# Editing a minibinder against YbeY

An aspartate sits on a strand of the endoribonuclease YbeY, with hydrophobic side chains to one side and a tyrosine and glutamates to the other. That mixed surface is the target of a 72-residue helical minibinder. All the structures here are predictions, and every verdict on binding is computed from them, not measured.

Target sequence: MKINVEIIRTYQDWKNHKFINKLLVKKVACAILSRYKNFKGVARFELAILLTDNNEMLNLNSQFCGKGKATNVLSFPDIELDFRHLLEFTPNVGYMYLGDIAFGYEIIQSEAISQNKSFRDHFIHLLVHSILHLLGFDHQNDEEATIMENLEVEILKDFAIVSPY

Starting binder: MKSREEWEEEVKRIMKKFLEEEGVTEEELLVDMDEDERTELMQKLAEKYGPEAFLMFRYYVKKLRERRRRKE

This is the structural model for those sequences.
């Protein structure tokens, strides 16, 4: 499975976390995508990561979601997918763009501290969570939340991260 | 406050000018560039235009891919 990852860092504090690199993102994306046999024929996936700050997250959230607040993560899917019918989706054989994800440093750091988690474990959980959003998972009701959370827990085992739930 | 259409037109103008300055064709960007080359190019754009460069680059590439698919 070939996964191309583009990472842009626009806030210097992200450089303190060397574990955040293209290899990590590819590993997480592969762990998720490999669960669905219909994706195995895709020659190349692509996704893009913006590692930024509260100011840019506020701008993005206002511009694209109509919310005047910074947030921890924003996911921008390329294709509107239904997670209940992922196996029925026929991807382009040559190429599939998953979408874009933006991470805001300060809120993620604050959340990790307040939840008594390492920055690494919290970030990897948010990365798993955001890639699932690109695939159409959501948590608008208790059933959807349970399905998504159970999948996150299974994926996080590959990274030695205990259930955040 | 810019409309979506005004933003999209500005992005096209900026990206065309940027790629010309970098000596990069649209075919090179879509087909020939590897992952590291595109990341370096996106980083140069971000140095010039700030964090909005991320969305400008992704939007522009998406539109080029859509146009290319229609030609098949």

The aspartate is the target's Asp100, and the binder's Phe54 and Arg58 both start out against it. Every edit is made to the binder and judged against the working design, the best one so far.

## Trial 1: lysine 17 to glutamate

Q: Lys17, in the binder's first helix, makes no steady contact with the target. What does reversing its charge do?

A: Predicted binding is about unchanged, and the edit is set aside. The variant cannot be placed on the target with confidence, so its contacts are unknown.

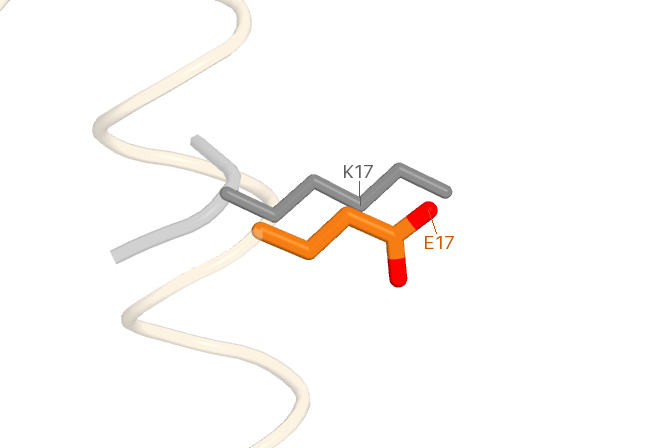
Lysine 17 to glutamate, with no target residue near enough to draw; close-ups show old side chains in gray, new ones in orange and target residues in blue. Here and below, any dashes link polar atoms that lie close in one sampled model; only those that persist from model to model count as bonds in the text.

## Trial 2: leucine 30 to phenylalanine, phenylalanine 54 to tyrosine

Q: Leu30, in helix 2, has no regular partner, while Phe54, in helix 4, rests on the target's Ala48, Ile49, Leu50 and Asp100. How does the pair fare?

A: It is predicted to impair binding and is dropped. No reliable pose emerges, and this trial cannot separate the two edits.

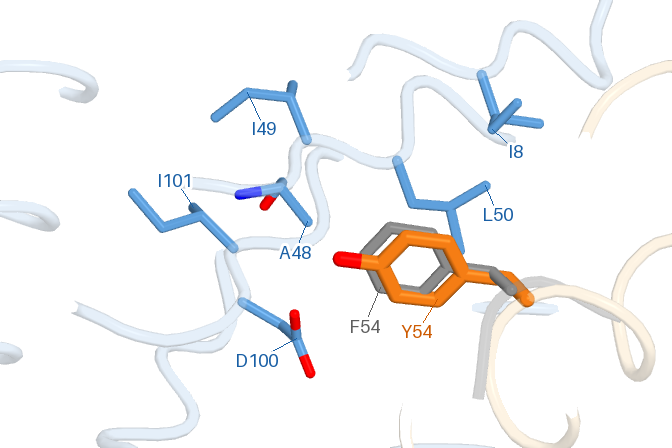
Phenylalanine 54 to tyrosine, with the target's Ile8, Ala48, Ile49, Leu50, Asp100 and Ile101.

## Trial 3: glutamate 35 to leucine, arginine 38 to lysine

Q: In helix 3, Glu35 touches the target's Asn4 and Lys22, hydrogen-bonds to its Val5 backbone and pairs with its Lys26. Arg38 forms salt bridges with the target's Glu6 and Glu46, close to its Arg44. What if both change?

A: The combination is computed to be unfavorable and is discarded. The pose is uncertain, but leucine cannot make Glu35's polar bonds, which may be the cost.

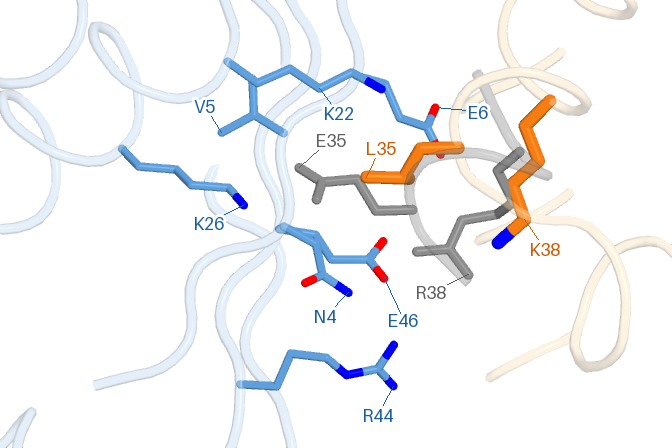
Glutamate 35 to leucine and arginine 38 to lysine, with the target's Asn4, Val5, Glu6, Lys22, Lys26, Arg44 and Glu46.

## Trial 4: arginine 38 to leucine

Q: What happens when Arg38, between the target's Glu6, Glu46 and Arg44, becomes hydrophobic?

A: The edit is predicted to improve binding and enters the working design. Leu38 only grazes the two glutamates, and the binder's Gln43 gains a hydrogen bond to the backbone of the target's Arg9. Relief of repulsion from Arg44 may outweigh the lost salt bridges, especially as the binder's Arg58 still pairs with Glu46.

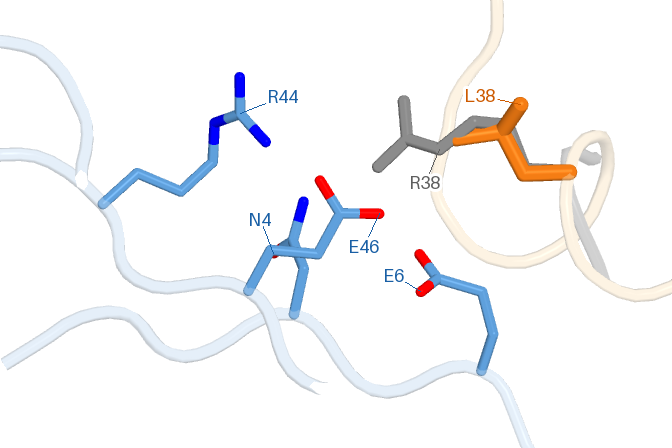
Arginine 38 to leucine, with the target's Asn4, Glu6, Arg44 and Glu46.

## Trial 5: glutamate 20 to lysine

Q: Glu20, in helix 1, has no lasting contact with the target. Does its charge matter?

A: The swap is computed to be roughly neutral and is not kept. Lys20 finds no partner either, which probably explains the indifference.

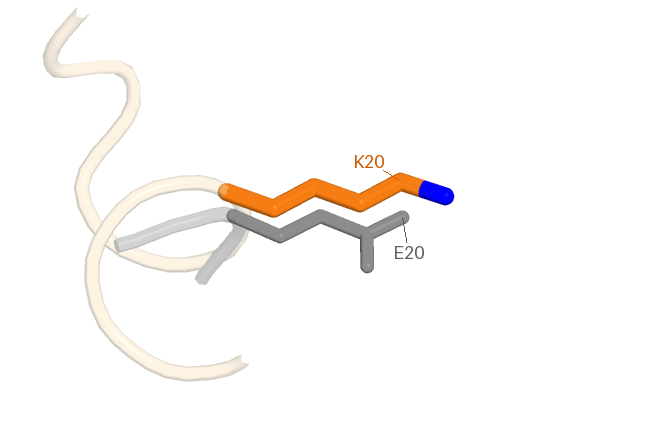
Glutamate 20 to lysine, with no target residue within drawing range.

## Trial 6: leucine 55 to glycine

Q: Leu55, in helix 4, lies against the target's Leu60, Phe64, Phe76 and Asp100. What follows from removing its side chain?

A: Glycine is predicted to impair binding, so leucine stays. There is no dependable pose, but glycine would leave this hydrophobic patch uncovered and could loosen the helix.

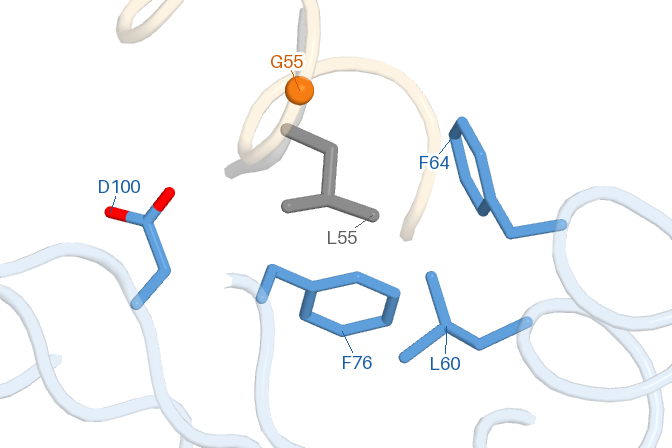
Leucine 55 to glycine, with the target's Leu60, Phe64, Phe76 and Asp100.

## Trial 7: phenylalanine 54 to tyrosine

Q: Phe54 now touches the target's Ile8 as well as Ala48, Ile49, Leu50 and Asp100. What does an added hydroxyl do on its own?

A: It is computed to be strongly unfavorable and is rejected. With no trustworthy pose, we can only infer that this largely hydrophobic spot lacks room or a partner for it. This edit could also account for trial 2.

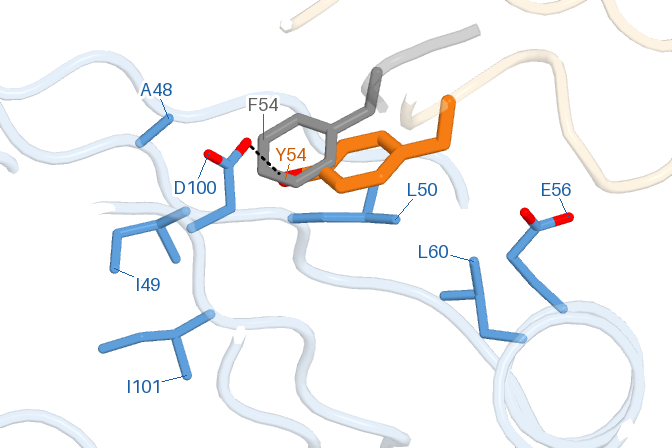
Phenylalanine 54 to tyrosine, with the target's Ala48, Ile49, Leu50, Glu56, Leu60 and Asp100.

## Trial 8: glutamine 43 to phenylalanine

Q: Gln43, in helix 3, leans on the target's Ile8 and bonds to its Arg9 backbone. How does a ring do here?

A: Phenylalanine is predicted to impair binding severely, and Gln43 remains. The variant's placement is uncertain, though a bulky ring unable to make that hydrogen bond is a plausible cause.

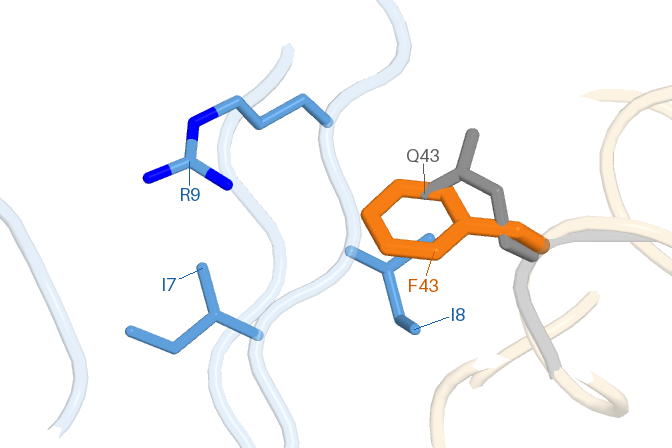
Glutamine 43 to phenylalanine, laid onto the earlier design's pose, with the target's Ile7, Ile8 and Arg9.

## Trial 9: methionine 42 to serine, glutamine 43 to aspartate, proline 51 to lysine, arginine 58 to aspartate

Q: Met42 touches the target's Glu6 and Ile8, Gln43 its Ile8 and Arg9, and Pro51 its Thr10, Leu50 and Glu56. Arg58 pairs with the target's Glu46 and Asp100 and hydrogen-bonds to its Tyr97. What comes of replacing all four?

A: The set is computed to be highly unfavorable and is abandoned. No clear pose results. Placing aspartate 58 among the target's acids is a likely problem, but no edit is isolated.

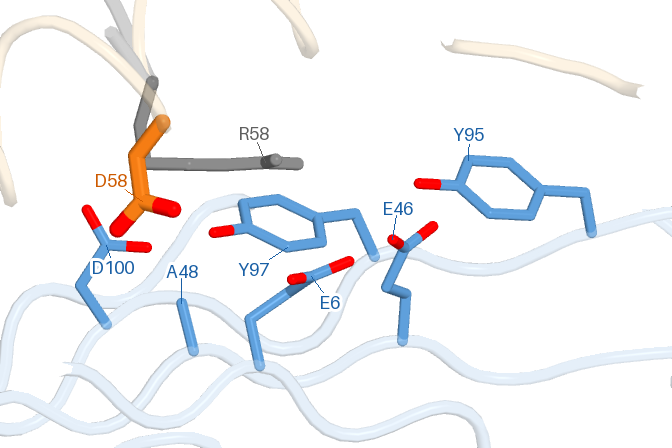
Arginine 58 to aspartate, with the target's Glu6, Glu46, Ala48, Tyr95, Tyr97 and Asp100.

## Trial 10: valine 11 to alanine, lysine 17 to glutamate, leucine 30 to isoleucine, leucine 55 to phenylalanine

Q: Of these positions, only Leu55 steadily touches the target, at Leu60, Phe64, Phe76 and Asp100. What do the edits do together?

A: They are predicted to improve binding greatly, and all are carried forward. Phe55 reaches the target's Leu50, keeps Leu60, Phe76 and Asp100, and leaves Phe64. The others still make no steady contact. The ring may fill the patch well, or the other edits may settle the binder's fold; the credit cannot be assigned.

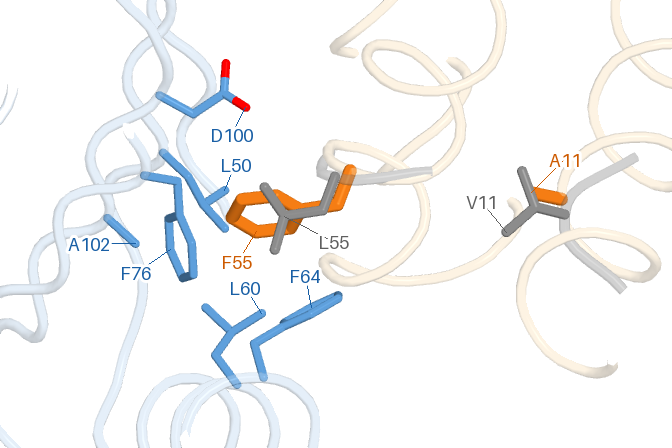
Leucine 55 to phenylalanine and valine 11 to alanine, with the target's Leu50, Leu60, Phe64, Phe76, Asp100 and Ala102.

## Trial 11: methionine 42 to alanine

Q: Met42, in helix 3, lies over the target's Glu6 and Ile8. What does trimming it do?

A: The edit is computed to be favorable and joins the working design. Ala42 just brushes Ile8. The binder's Glu52 gains a hydrogen bond to the target's Asn59, though it also nears the like-charged Glu56, while the binder's Phe54 and Arg58 lose contact with Asp100. A smaller side chain may let the helices settle differently against the strands.

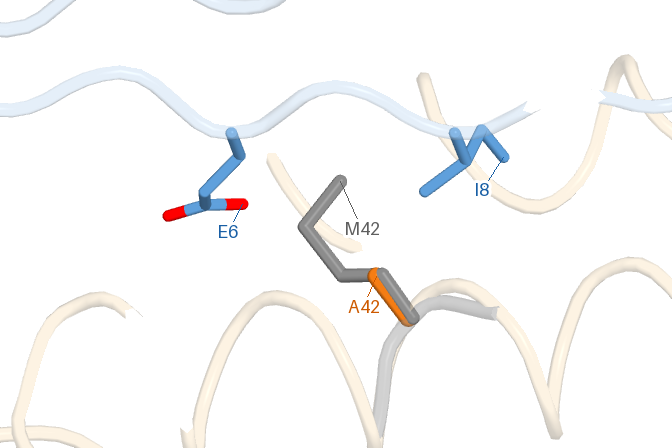
Methionine 42 to alanine, with the target's Glu6 and Ile8.

## Trial 12: phenylalanine 55 to leucine, valine 61 to isoleucine

Q: Phe55 covers the target's Leu50, Leu60, Phe76, Asp100 and Ala102, while Val61, also in helix 4, has no steady partner. How does this pair compare?

A: It is predicted to improve binding, and both edits are adopted. Leu55 touches the target's Phe64 and Phe76, and Ile61 stays off the interface. The contacts do not explain the gain, but position 55 evidently need not be aromatic.

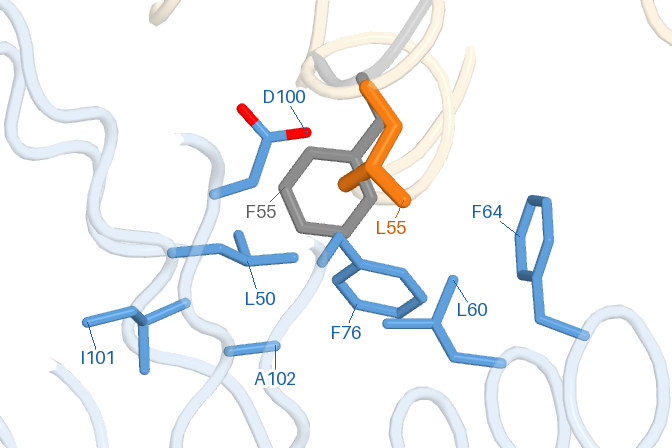
Phenylalanine 55 to leucine, with the target's Leu50, Leu60, Phe64, Phe76, Asp100 and Ala102.

## Trial 13: glutamate 35 to leucine, arginine 58 to isoleucine, arginine 65 to tyrosine, arginine 69 to tyrosine

Q: Glu35 holds the target's Val5 backbone, Lys22 and Lys26. Along helix 4, Arg58 bonds to the target's Glu6, Glu46 and Tyr97, Arg65 to its Glu46, and Arg69 to its Tyr95. What if all four lose their charge?

A: The change is computed to be very unfavorable and is not retained. The pose is unresolved. Losing the salt bridges probably matters, though no single edit can be blamed.

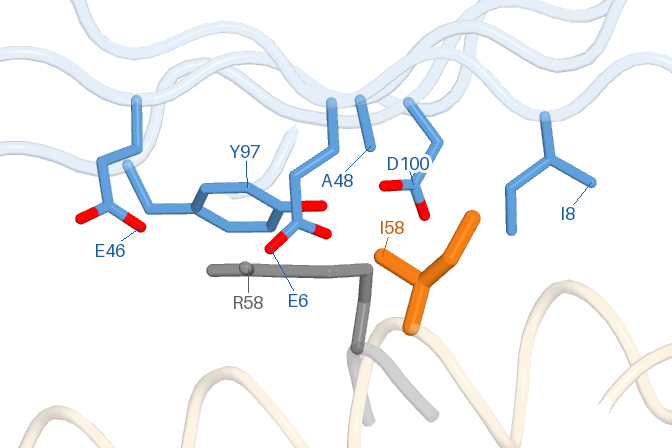
Arginine 58 to isoleucine, with the target's Glu6, Ile8, Glu46, Ala48, Tyr97 and Asp100.

## Trial 14: threonine 39 to tyrosine

Q: Thr39, in helix 3, touches and hydrogen-bonds to the target's Lys22. How does a larger hydroxyl-bearing residue fare?

A: Tyrosine is predicted to impair binding sharply, so threonine stays. No firm pose is found; the ring may be too big for this spot and carry its hydroxyl too far out.

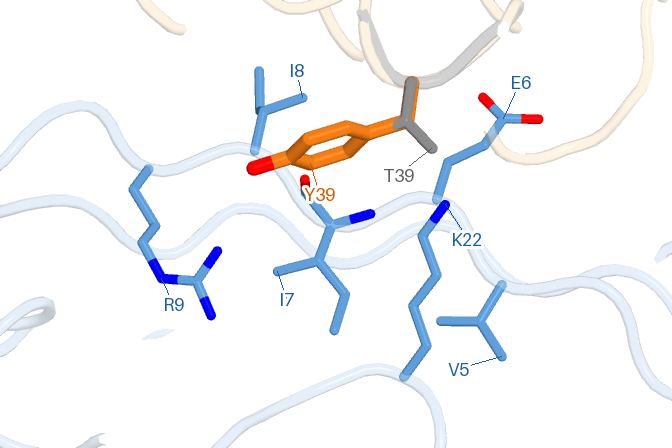
Threonine 39 to tyrosine, laid onto the earlier design's pose, with the target's Val5 through Arg9 and Lys22.

## Trial 15: lysine 62 to leucine

Q: Lys62, in helix 4, forms a salt bridge with the target's Asp78. What does leucine do in its place?

A: Computed binding hardly moves, and the working design keeps lysine. Leu62 rests on the target's Tyr97 instead, perhaps an even trade of charge pairing for hydrophobic contact.

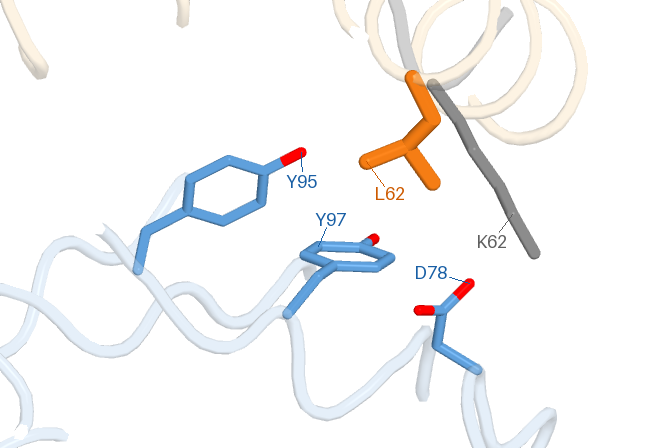
Lysine 62 to leucine, with the target's Asp78, Tyr95 and Tyr97.

## Trial 16: leucine 38 to isoleucine, glutamate 52 to phenylalanine

Q: Leu38 touches the target's Glu6. Glu52, in helix 4, bonds to the target's Asn59, touches its Leu60 and makes a backbone hydrogen bond with its like-charged Glu56. What do these substitutions bring?

A: Together they are computed to be strongly unfavorable, and neither is kept. The pose is in doubt. Phenylalanine cannot make glutamate's side-chain bond, and isoleucine suits helices less well than leucine, so either could contribute.

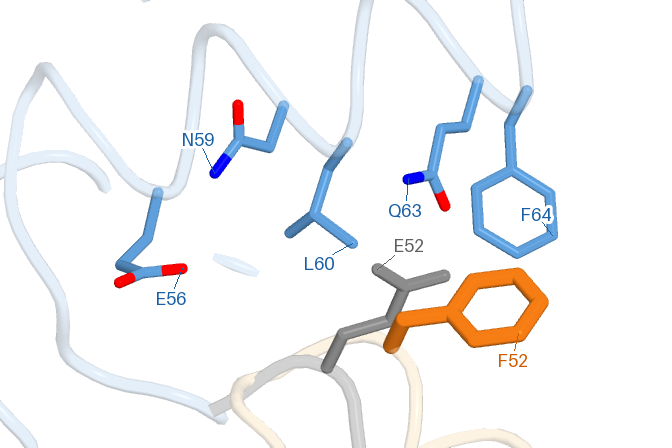
Glutamate 52 to phenylalanine, with the target's Glu56, Asn59, Leu60, Gln63 and Phe64.

## Trial 17: proline 51 to valine

Q: Pro51, at the start of helix 4, nestles against the target's Thr10, Leu50 and Glu56. How does valine compare?

A: It is predicted to impair binding and is passed over. Val51 keeps the same partners, but the binder's Glu52 loses its hydrogen bonds to the target's Glu56 and Asn59 and meets Phe64, while Leu55 reaches Asp100. Proline's rigidity may hold the helix end in position.

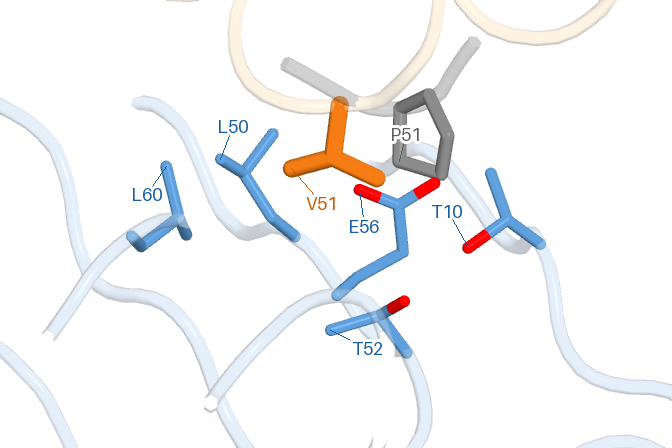
Proline 51 to valine, with the target's Thr10, Leu50, Thr52, Glu56 and Leu60.

## Trial 18: alanine 42 to tyrosine

Q: Ala42 only skims the target's Ile8. What happens with a large side chain here?

A: The edit is computed to be heavily unfavorable, and alanine remains. Tyr42 does contact the target's Glu6 and Ile8. However, the binder's Glu35 loses its packing against Asn4 and Val5 and approaches the like-charged Glu6, and the binder's Asp36 loses its salt bridge to Lys22. Bulk seems to displace helix 3, consistent with alanine outdoing methionine.

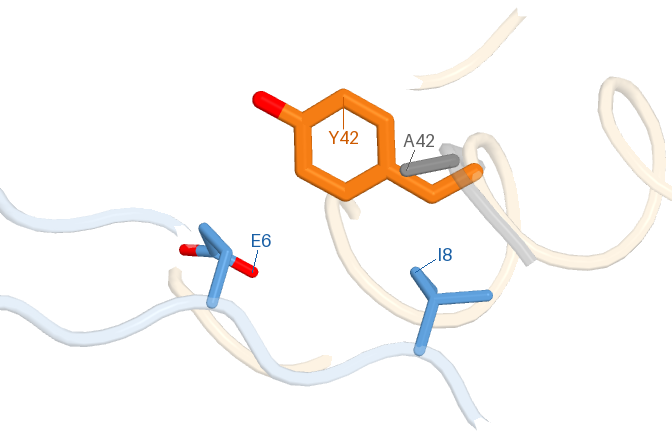
Alanine 42 to tyrosine, with the target's Glu6 and Ile8.

## Trial 19: arginine 69 to phenylalanine

Q: Arg69, near the end of helix 4, hydrogen-bonds to the target's Tyr95. What does phenylalanine change?

A: Predicted binding stays about level, and the edit is left out. Phe69 makes no steady contact, suggesting that this peripheral bond contributes little.

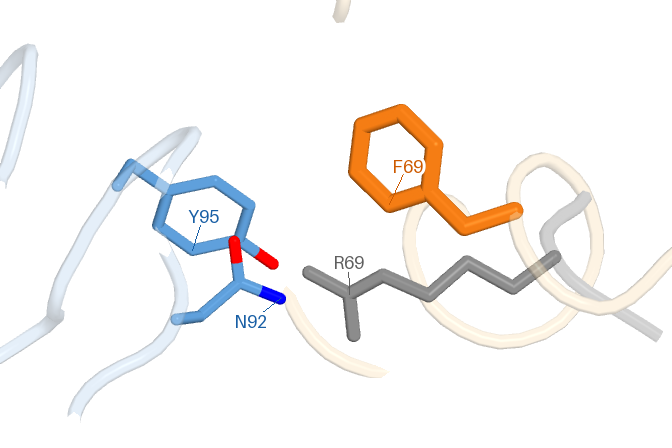
Arginine 69 to phenylalanine, with the target's Asn92 and Tyr95.

## The resulting design

The best design is the one from trial 12. It differs from the start at Ala11, Glu17, Ile30, Leu38, Ala42 and Ile61, has a confidently modelled interface, and is predicted to bind far better.

Final binder: MKSREEWEEEAKRIMKEFLEEEGVTEEELIVDMDEDELTELAQKLAEKYGPEAFLMFRYYIKKLRERRRRKE

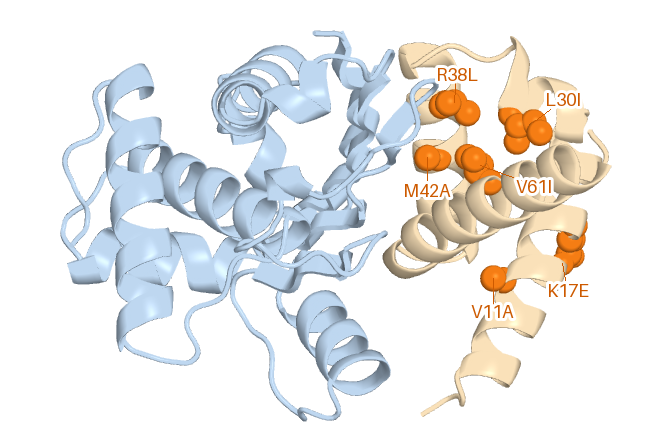
The whole final complex, with the target in pale blue, the binder in pale orange and side chains that differ from the start as orange spheres.

## What YbeY wants from a binder

The predictions favor a hydrophobic center on helix 4: phenylalanine at 54 against the target's Ile8, Ala48, Ile49 and Leu50, and leucine or phenylalanine at 55 against its Phe76. Proline is preferred to valine at 51, where it may position Glu52 to bond with the target's Asn59.

Around that center, they favor short or well-matched side chains on helix 3: alanine at 42, leucine over arginine at 38, threonine at 39 for the target's Lys22, and glutamine at 43 for its Arg9 backbone. The binder's Glu35 complements the target's lysines, and Arg58 and Arg65 its glutamates, although these three were changed only alongside other edits. Positions 62 and 69 appear tolerant.

The predictions argue against a hydroxyl on the ring at 54, glycine at 55, and aromatic bulk at 39, 42 or 43. Extra contact is not a goal in itself, since position 42 is computed to do best when it scarcely meets the target.